# Exploring a minibinder's interface with an addiction module antitoxin

The starting design is a helical minibinder of 66 residues that rests its second and third helices against a helical surface of its target, an addiction module antitoxin from Pseudomonadota.

Target sequence: MTLSLHWHPKAHEDRAAIMDYIGRDDPLAALELDERLEERAAALPARAELYRQGRVAGTRELVVAPNYVLVYRIRPADNLVEILRVLHARRQWP

Starting design: MLSIEEILERIYENKPFSRSALVRSLGQSPETREQVVRLVAKRIARLFPDLADSAVEIAEEFLRQQ

Predicted structure:
Amino acid sequence: MTLSLHWHPKAHEDRAAIMDYIGRDDPLAALELDERLEERAAALPARAELYRQGRVAGTRELVVAPNYVLVYRIRPADNLVEILRVLHARRQWP
Amino acid sequence: MLSIEEILERIYENKPFSRSALVRSLGQSPETREQVVRLVAKRIARLFPDLADSAVEIAEEFLRQQ
């Protein structure tokens, strides 16, 4: 049984902001980071319970790169992993 | 079998920034183009595993249309 993956609209906004910030000066680096985010996110349903509990109750955190974290939750009743946010410099969360 | 248009839809759905960054990257240098081809091919192979052996050729065709 494989969980489905869903990106919350706010997480897409986070991705867009990060890609815009990086891509102004280095569009290839922006593409590389976005592909890493997709890759790690795509693998997440198979490993959703392996990553640490997040700072916010009911969430978990997956480090994608040294300065980038996916915040997600598992919704077992919906058979779903939901990515809530993409954070740069995780210290500012919540 | 999915068409090139359907592959494009799946790759860039809800990611307008990624398309902009891709276009800007293609204009930088021939070396950068090769790296962009490999990144797009990687995503194709992940989203469409049965196309993995053709992913580079599909990525090149997709990028030609950009």
């Amino acid at each position: 049984m494989t969980l489905s993956l869903h990106w919350h609209p706010k997480a897409h906004e986070d991705r867009a902001a990060i890609m815009d910030y990086i891509g102004r000066d280095d569009p290839l680096a922006a593409l590389e980071l976005d592909e890493r985010l997709e890759e790690r996110a795509a693998a997440l349903p198979a490993r959703a319970e392996l990553y640490r509990q997040g700072r916010v109750a009911g969430t978990r955190e997956l480090v994608v790169a040294p300065n980038y974290v996916l915040v997600y939750r598992i919704r077992p009743a919906d058979n779903l992993v939901e990515i809530l946010r993409v954070l740069h410099a995780r210290r500012q969360w919540p | 079998m999915l068409s090139i248009e359907e592959i494009l839809e799946r790759i860039y759905e809800n990611k307008p920034f990624s398309r902009s960054a891709l276009v800007r990257s293609l204009g930088q240098s021939p070396e950068t183009r090769e790296q962009v081809v490999r990144l797009v091919a990687k995503r194709i192979a992940r989203l469409f595993p049965d196309l993995a052996d053709s992913a580079v050729e599909i990525a090149e065709e997709f990028l030609r249309q950009q």

The binder's A21, L22 and L39 lie against target L31, while its K15, K42, R43 and R46 form salt bridges along an acidic stretch made of target D34, E35, E38 and E39. All structures and outcomes here are computed predictions, unverified by experiment.

Each mutant is built on the baseline, the best design so far, and compared with it. Residues belong to the binder unless marked as the target's.

## L22P, Q35R and R43V

L22 in helix 2 touches target L31. In helix 3, Q35 rests on target L28, and R43 forms salt bridges with target D34 and E35.

The mutant is predicted to weaken binding and is dropped. It has no reliable docked position, so its contacts cannot be read. A proline within helix 2 or the loss of arginine's charge could contribute.

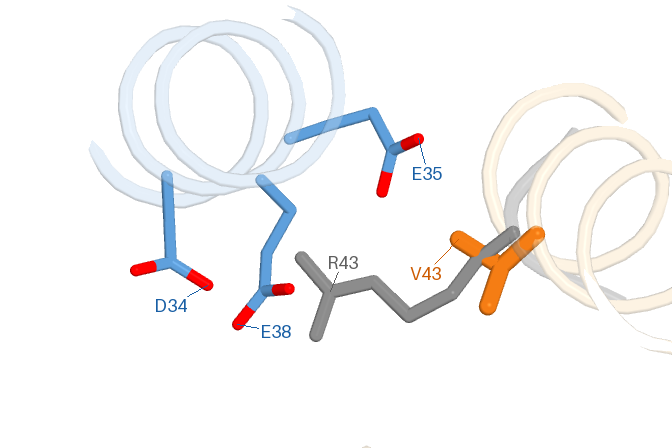
R43V near target D34, E35 and E38, with the mutant overlaid on the earlier pose, the old side chain gray, the new one orange and target residues blue. These views use one predicted model apiece and draw its polar contacts as dashes; only those that persist from model to model count as bonds in the text.

## F17D and R43M

F17, in the loop before helix 2, only grazes target A16, M19 and D20. R43 pairs with target D34 and E35 but also sits near the positive target R15.

Predicted binding is essentially unchanged, and the baseline stays. D17 contacts target M19, while M43 lies against target E35 without a salt bridge. Removing both attraction and repulsion at position 43 may roughly balance out, although F17D could mask a cost.

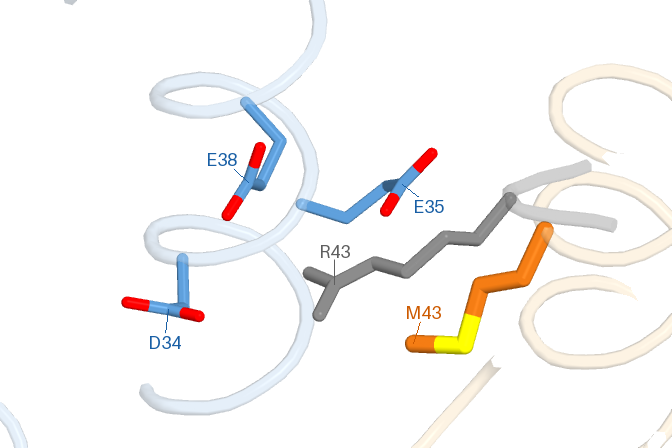
R43M beside target D34, E35 and E38.

## S18P

S18, at the start of helix 2, makes a hydrogen bond to target D34.

This replacement is predicted to strengthen binding, so it enters the baseline. P18 packs against target M19, L31 and D34, and V36 now reaches target L31. Proline often suits the first turn of a helix, and its rigidity and nonpolar surface probably outweigh the lost hydrogen bond.

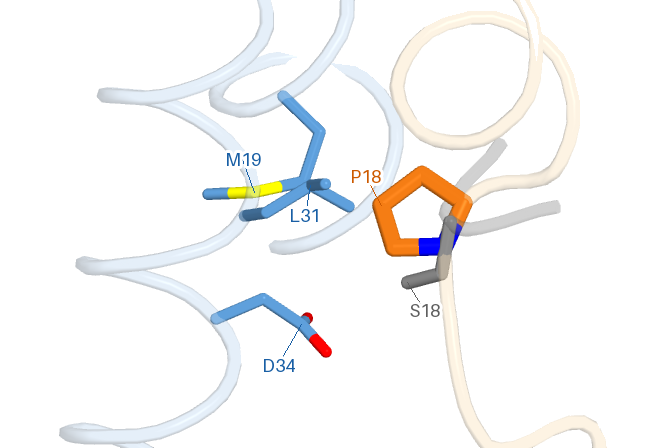
S18P with target M19, L31 and D34.

## R19M and Q35P

R19 in helix 2 has no lasting contact with the target, and Q35, early in helix 3, touches target L28.

Together the replacements are predicted to strengthen binding, and both are kept. The binder shifts: its M19 settles on target M19 and L31, P18 gives up its earlier contacts, and K15 gains salt bridges to target D34 and E35. P35 stays on target L28. Methionine plausibly suits the nonpolar patch better than arginine, but the two effects cannot be separated.

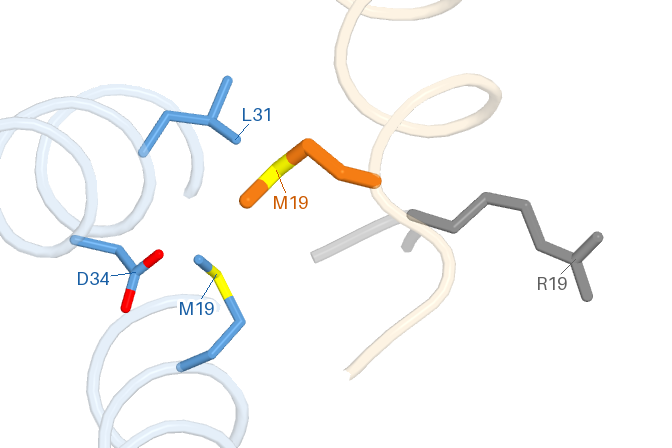
R19M with target M19, L31 and D34.

## L26A and R43K

L26 in helix 2 leans on target P27. In the current pose, R43 bridges to target E35 and E38.

The pair is predicted to weaken binding sharply and is discarded. A26 still touches target P27, and K43 keeps the salt bridges. However, M19 leaves target M19, K42 loses its bridge to target E39, and R46 loses its bridge to target E35. The smaller side chains may support the surrounding interface less well.

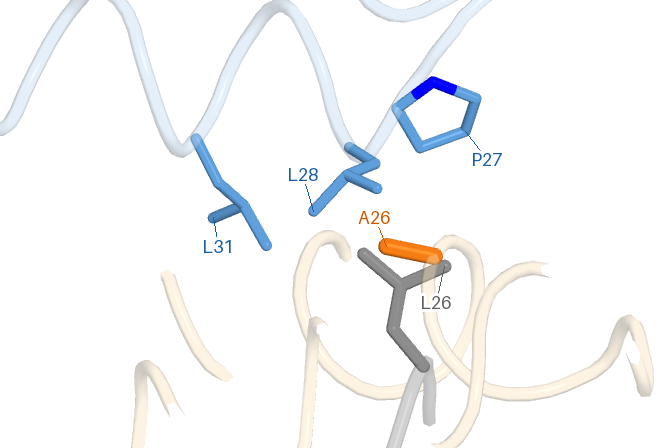
L26A near target P27, L28 and L31.

## P16T, V23F and L26V

P16 in the loop contacts target H12 and R15. In helix 2, V23 touches target L31 and L26 touches target P27.

A large weakening of binding is predicted, so the baseline stands. F23 keeps target L31 and V26 extends to target L28 and L31, but T16 scarcely meets the target and K15 loses its bridges to target D34 and E35. A more flexible loop or crowding by phenylalanine might be responsible.

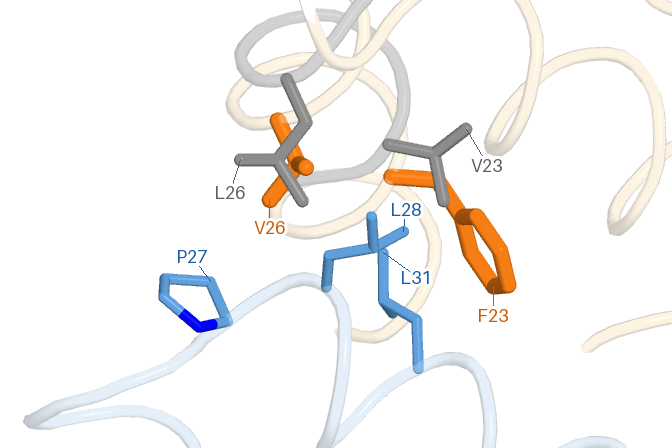
L26V and V23F facing target P27, L28 and L31.

## L26M and L39F

L26 contacts target P27, while L39 in helix 3 fits against target L31, E32 and E35.

These larger side chains are predicted to weaken binding and are not retained. M26 adds target L28 and L31, and F39 adds target L28, but F17 leaves target R15 and A16 and M19 leaves target M19. Added bulk may gain local contact at the expense of the fit elsewhere.

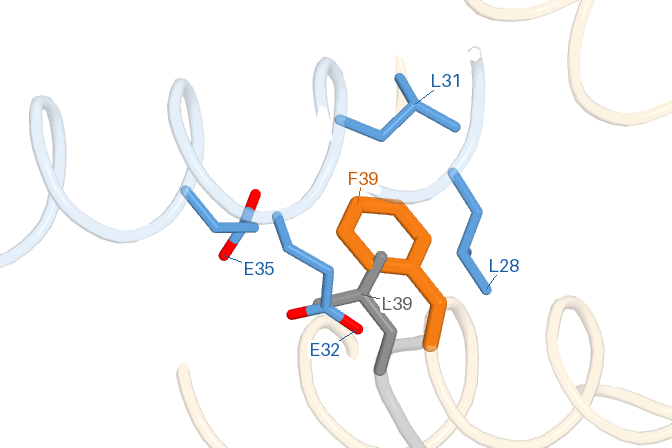
L39F against target L28, L31, E32 and E35.

## L22Q, V23T and K42F

L22 now only brushes target M19, P27 and L31. V23 sits on target L31, and K42 in helix 3 pairs with target E39.

The mutant is predicted to weaken binding severely and is set aside. No dependable pose emerges. The likely problem is a general mismatch, with polar groups placed beside a nonpolar patch and an uncharged ring beside acids.

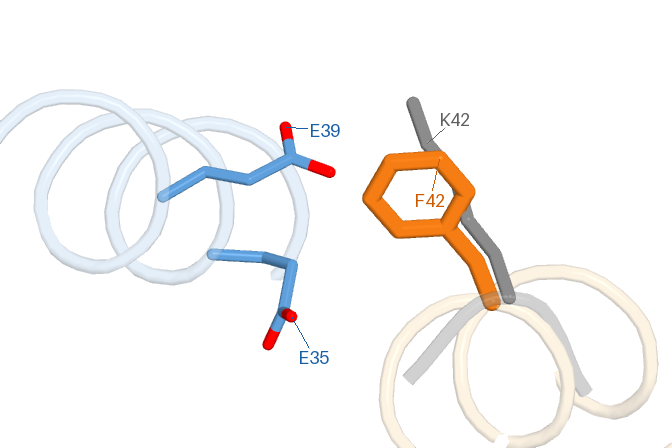
K42F near target E35 and E39, with the mutant overlaid on the earlier pose.

## K15L, A45G and R46V

K15 in the loop bridges to target D34, E35 and E38, close to the like-charged target R15. In helix 3, A45 makes no regular contact, while R46 bridges to target E35 and E38 and touches target E39.

Binding is predicted to weaken greatly, leaving the baseline in place. L15 and V46 hardly reach the target, and G45 remains out of contact. Losing positive charge opposite the acids is a plausible cause, and glycine may also destabilize the helix.

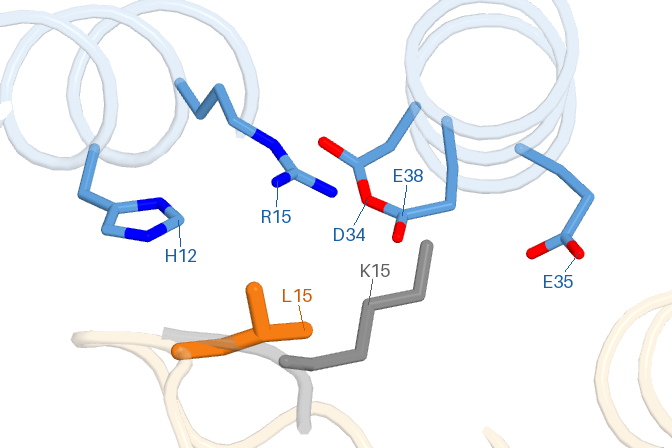
K15L with target H12, R15, D34, E35 and E38.

## K15F

Here only K15 changes, the lysine that pairs with target D34, E35 and E38.

Phenylalanine is predicted to weaken binding and is not adopted. F15 finds no stable contact, P16 leaves target H12 and R15, and F17 leaves target R15. In this baseline, the lysine appears to help hold the loop against the target, and little compensates for its removal.

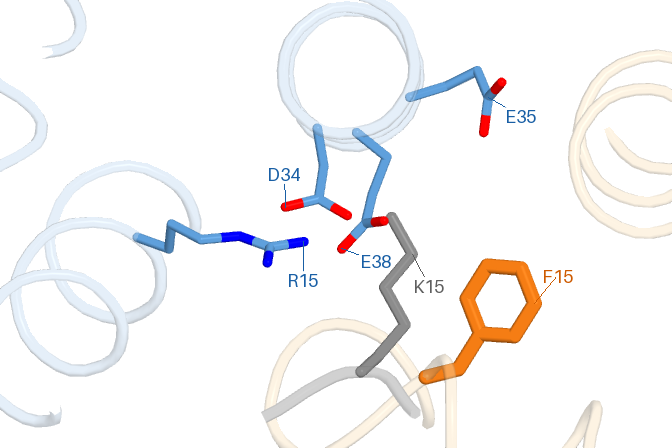
K15F near target R15, D34, E35 and E38.

## F17D, L39M and R43E

F17 now lies against target R15, A16, M19 and D34. L39 contacts target L31, E32 and E35, and R43 pairs with target E35 and E38.

The combination is predicted to weaken binding substantially, so none of it is kept. Its placement on the target is uncertain. Added negative charge probably repels the acidic surface, especially at position 43. F17D was tolerated alongside R43M, but phenylalanine had less contact to lose then.

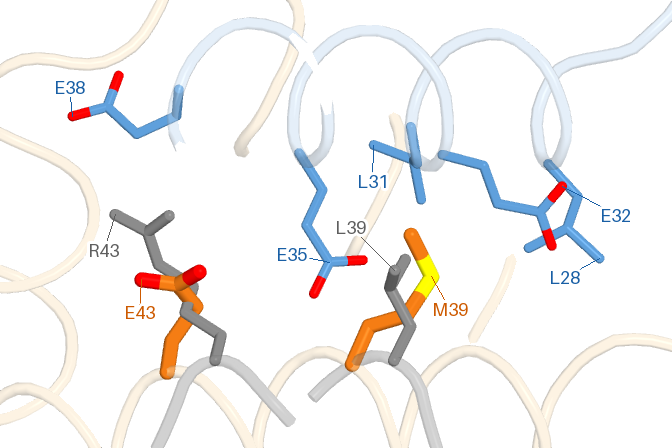
L39M and R43E near target L28, L31, E32, E35 and E38, with old and new side chains shown.

## F17E, L22V and L26M

F17 touches target R15, A16, M19 and D34, L22 skims the patch around target L31, and L26 rests on target P27.

This mutant is predicted to weaken binding considerably and is also dropped. V22 meets target L31 and M26 spreads across target P27, L28 and L31, but E17 makes no consistent contact and P16 leaves target H12 and R15. Exchanging the loop's aromatic ring for an acid may cost more than helix 2 gains.

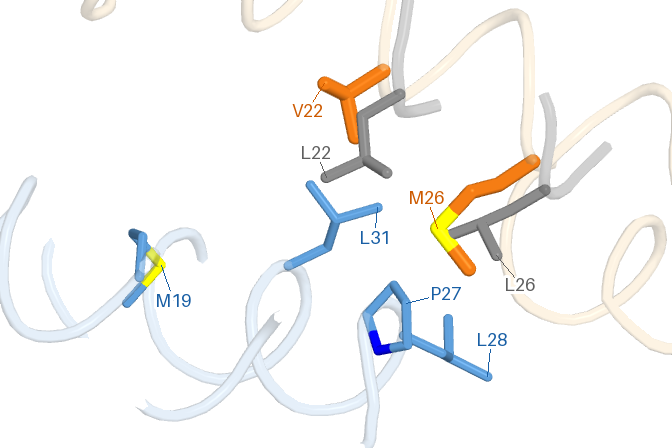
L26M and L22V with target M19, P27, L28 and L31.

## L39N

L39 presents its nonpolar side chain to target L31, E32 and E35.

On its own, asparagine is predicted to weaken binding dramatically, so leucine stays. N39 still touches target L31 and E35 but loses target E32, and K15 loses its bridges to target D34 and E35. The amide probably pays a penalty for leaving water without finding a hydrogen-bond partner on the target.

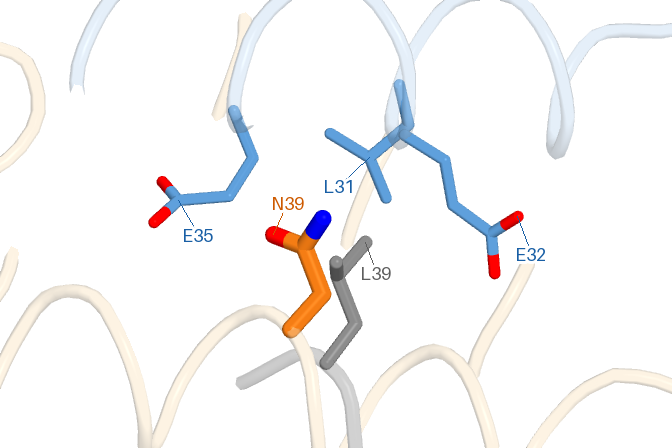
L39N beside target L31, E32 and E35.

## Y12R, K15I and L22Y

Y12 in helix 1 has no persistent target contact. K15 bridges to target D34, E35 and E38, and L22 makes only glancing contact with target M19, P27 and L31.

The three replacements are predicted to strengthen binding and form the new baseline. Y22 hydrogen-bonds to the backbone of target M19 and packs against target G23, P27, A30 and L31. P18 gains target A16, M19 and D20, although P16 and F17 leave target R15.

Neither R12 nor I15 engages the target steadily, which makes tyrosine the likeliest contributor, though it is not tested alone. Its ring may fill the space beside the target's small glycine and alanine well enough to offset losing the lysine.

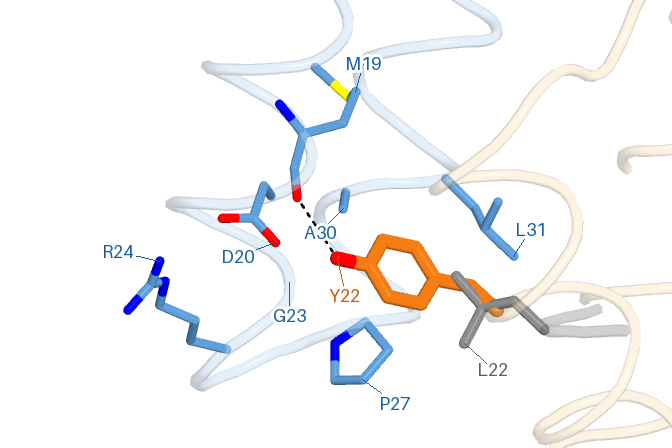
L22Y among target M19, D20, G23, R24, P27, A30 and L31.

## N14S and M19Y

N14 in helix 1 just reaches target E38. The binder's M19 packs against target M19, L31 and D34.

The prediction is that this pair weakens binding, and the baseline is retained. S14 has no steady contact. Y19 keeps methionine's partners and adds a hydrogen bond to target E35, while P18 leaves target D20 and K42 leaves target E35. The contacts do not clearly explain the result, though a rigid ring may fit less easily than methionine.

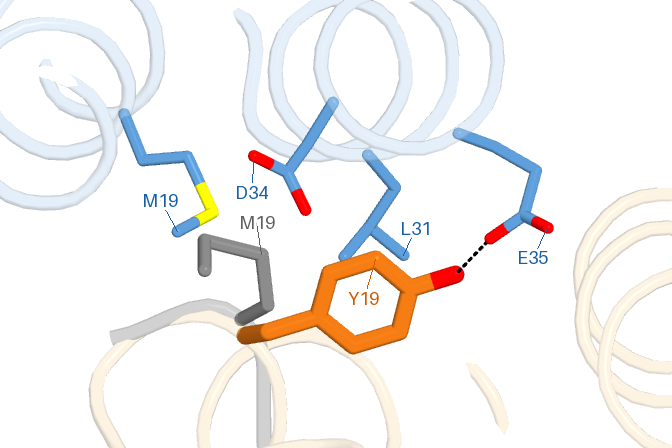
M19Y with target M19, L31, D34 and E35.

## Y22N, L39Y and R43Y

Y22 covers target G23, P27, A30 and L31 and bonds to the backbone of target M19. L39 touches target L31, E32 and E35, and R43 now bridges to target D34 and E35.

The mutant is predicted to weaken binding steeply and is rejected. The pose moves, N22 only grazes target G23 and R24, and M19 leaves target L31. Y39 hydrogen-bonds to target D34, and Y43 touches target E38. These contacts probably cannot repay the lost ring at position 22 and the lost salt bridges.

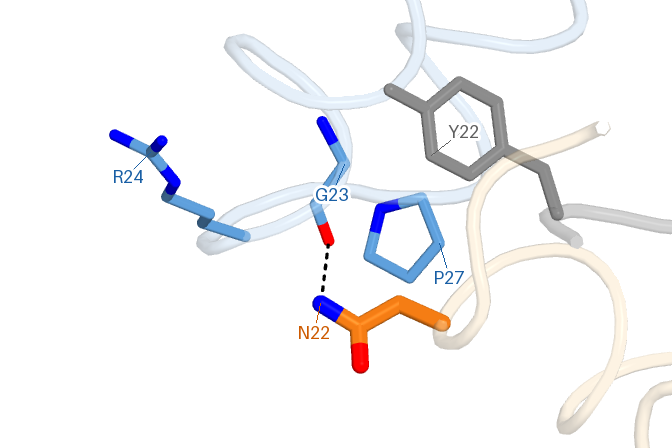
Y22N near target G23, R24 and P27, with the old binder overlaid on the new pose.

## F17W and L63V

In this baseline, F17 has only faint contact with target A16. L63 in helix 4 has no lasting contact.

These replacements are predicted to strengthen binding, and both carry forward. W17 packs against target D20, N14 gains a hydrogen bond to target E38, and V63 stays off the interface. Tryptophan's larger ring plausibly extends the contact surface, although an indirect effect of L63V cannot be excluded.

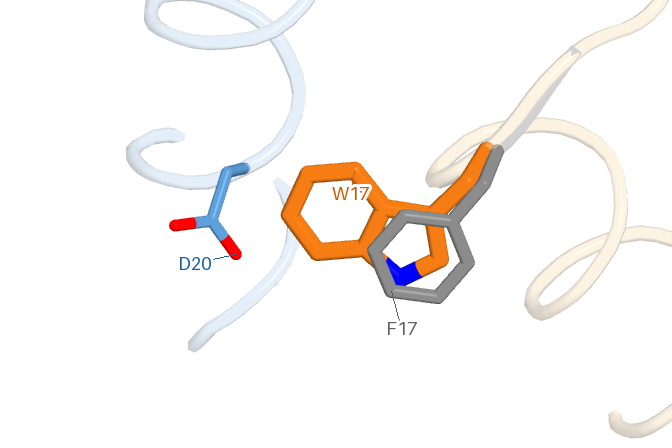
F17W beside target D20.

## The resulting design

The best design overall carries Y12R, K15I, F17W, S18P, R19M, L22Y, Q35P and L63V. It is predicted to bind far more strongly than the starting design, and its modelled interface is confident.

Final design: MLSIEEILERIRENIPWPMSAYVRSLGQSPETREPVVRLVAKRIARLFPDLADSAVEIAEEFVRQQ

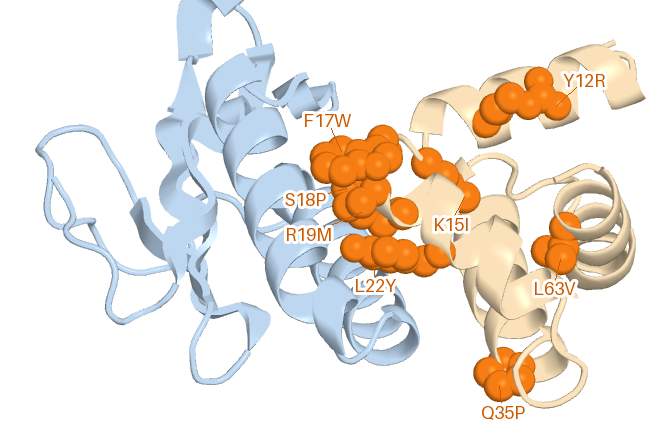
The whole final complex, with the target pale blue, the binder pale orange and side chains that differ from the start as orange spheres.

## What this target wants from a binder

The predictions favor close nonpolar packing around target M19, P27, L28 and L31. Proline at binder position 18 and leucine at 39 have the most direct support, from single replacements. Combined replacements point to methionine at 19, tyrosine at 22 for both packing and a backbone hydrogen bond, and tryptophan at 17 beside target D20. V23, L26 and P35 complete this surface.

Opposite the target's acidic stretch, the predictions generally favor long, positive side chains at 42, 43 and 46, with N14 supplying a hydrogen bond to target E38. Charge is not indispensable everywhere: methionine at 43 is tolerated in one early mutant, and K15 is lost in the favorable combination containing Y22.

The changes to avoid are a small polar residue at 39 and, less certainly, an acid at 43, an acid at 17 once that position is packed, or small polar residues at 22 and 23. Every mutant that alters L26 or L39 is predicted to weaken binding, even when the new side chain touches more of the target, so extra contact appears useful only when the rest of the interface still fits.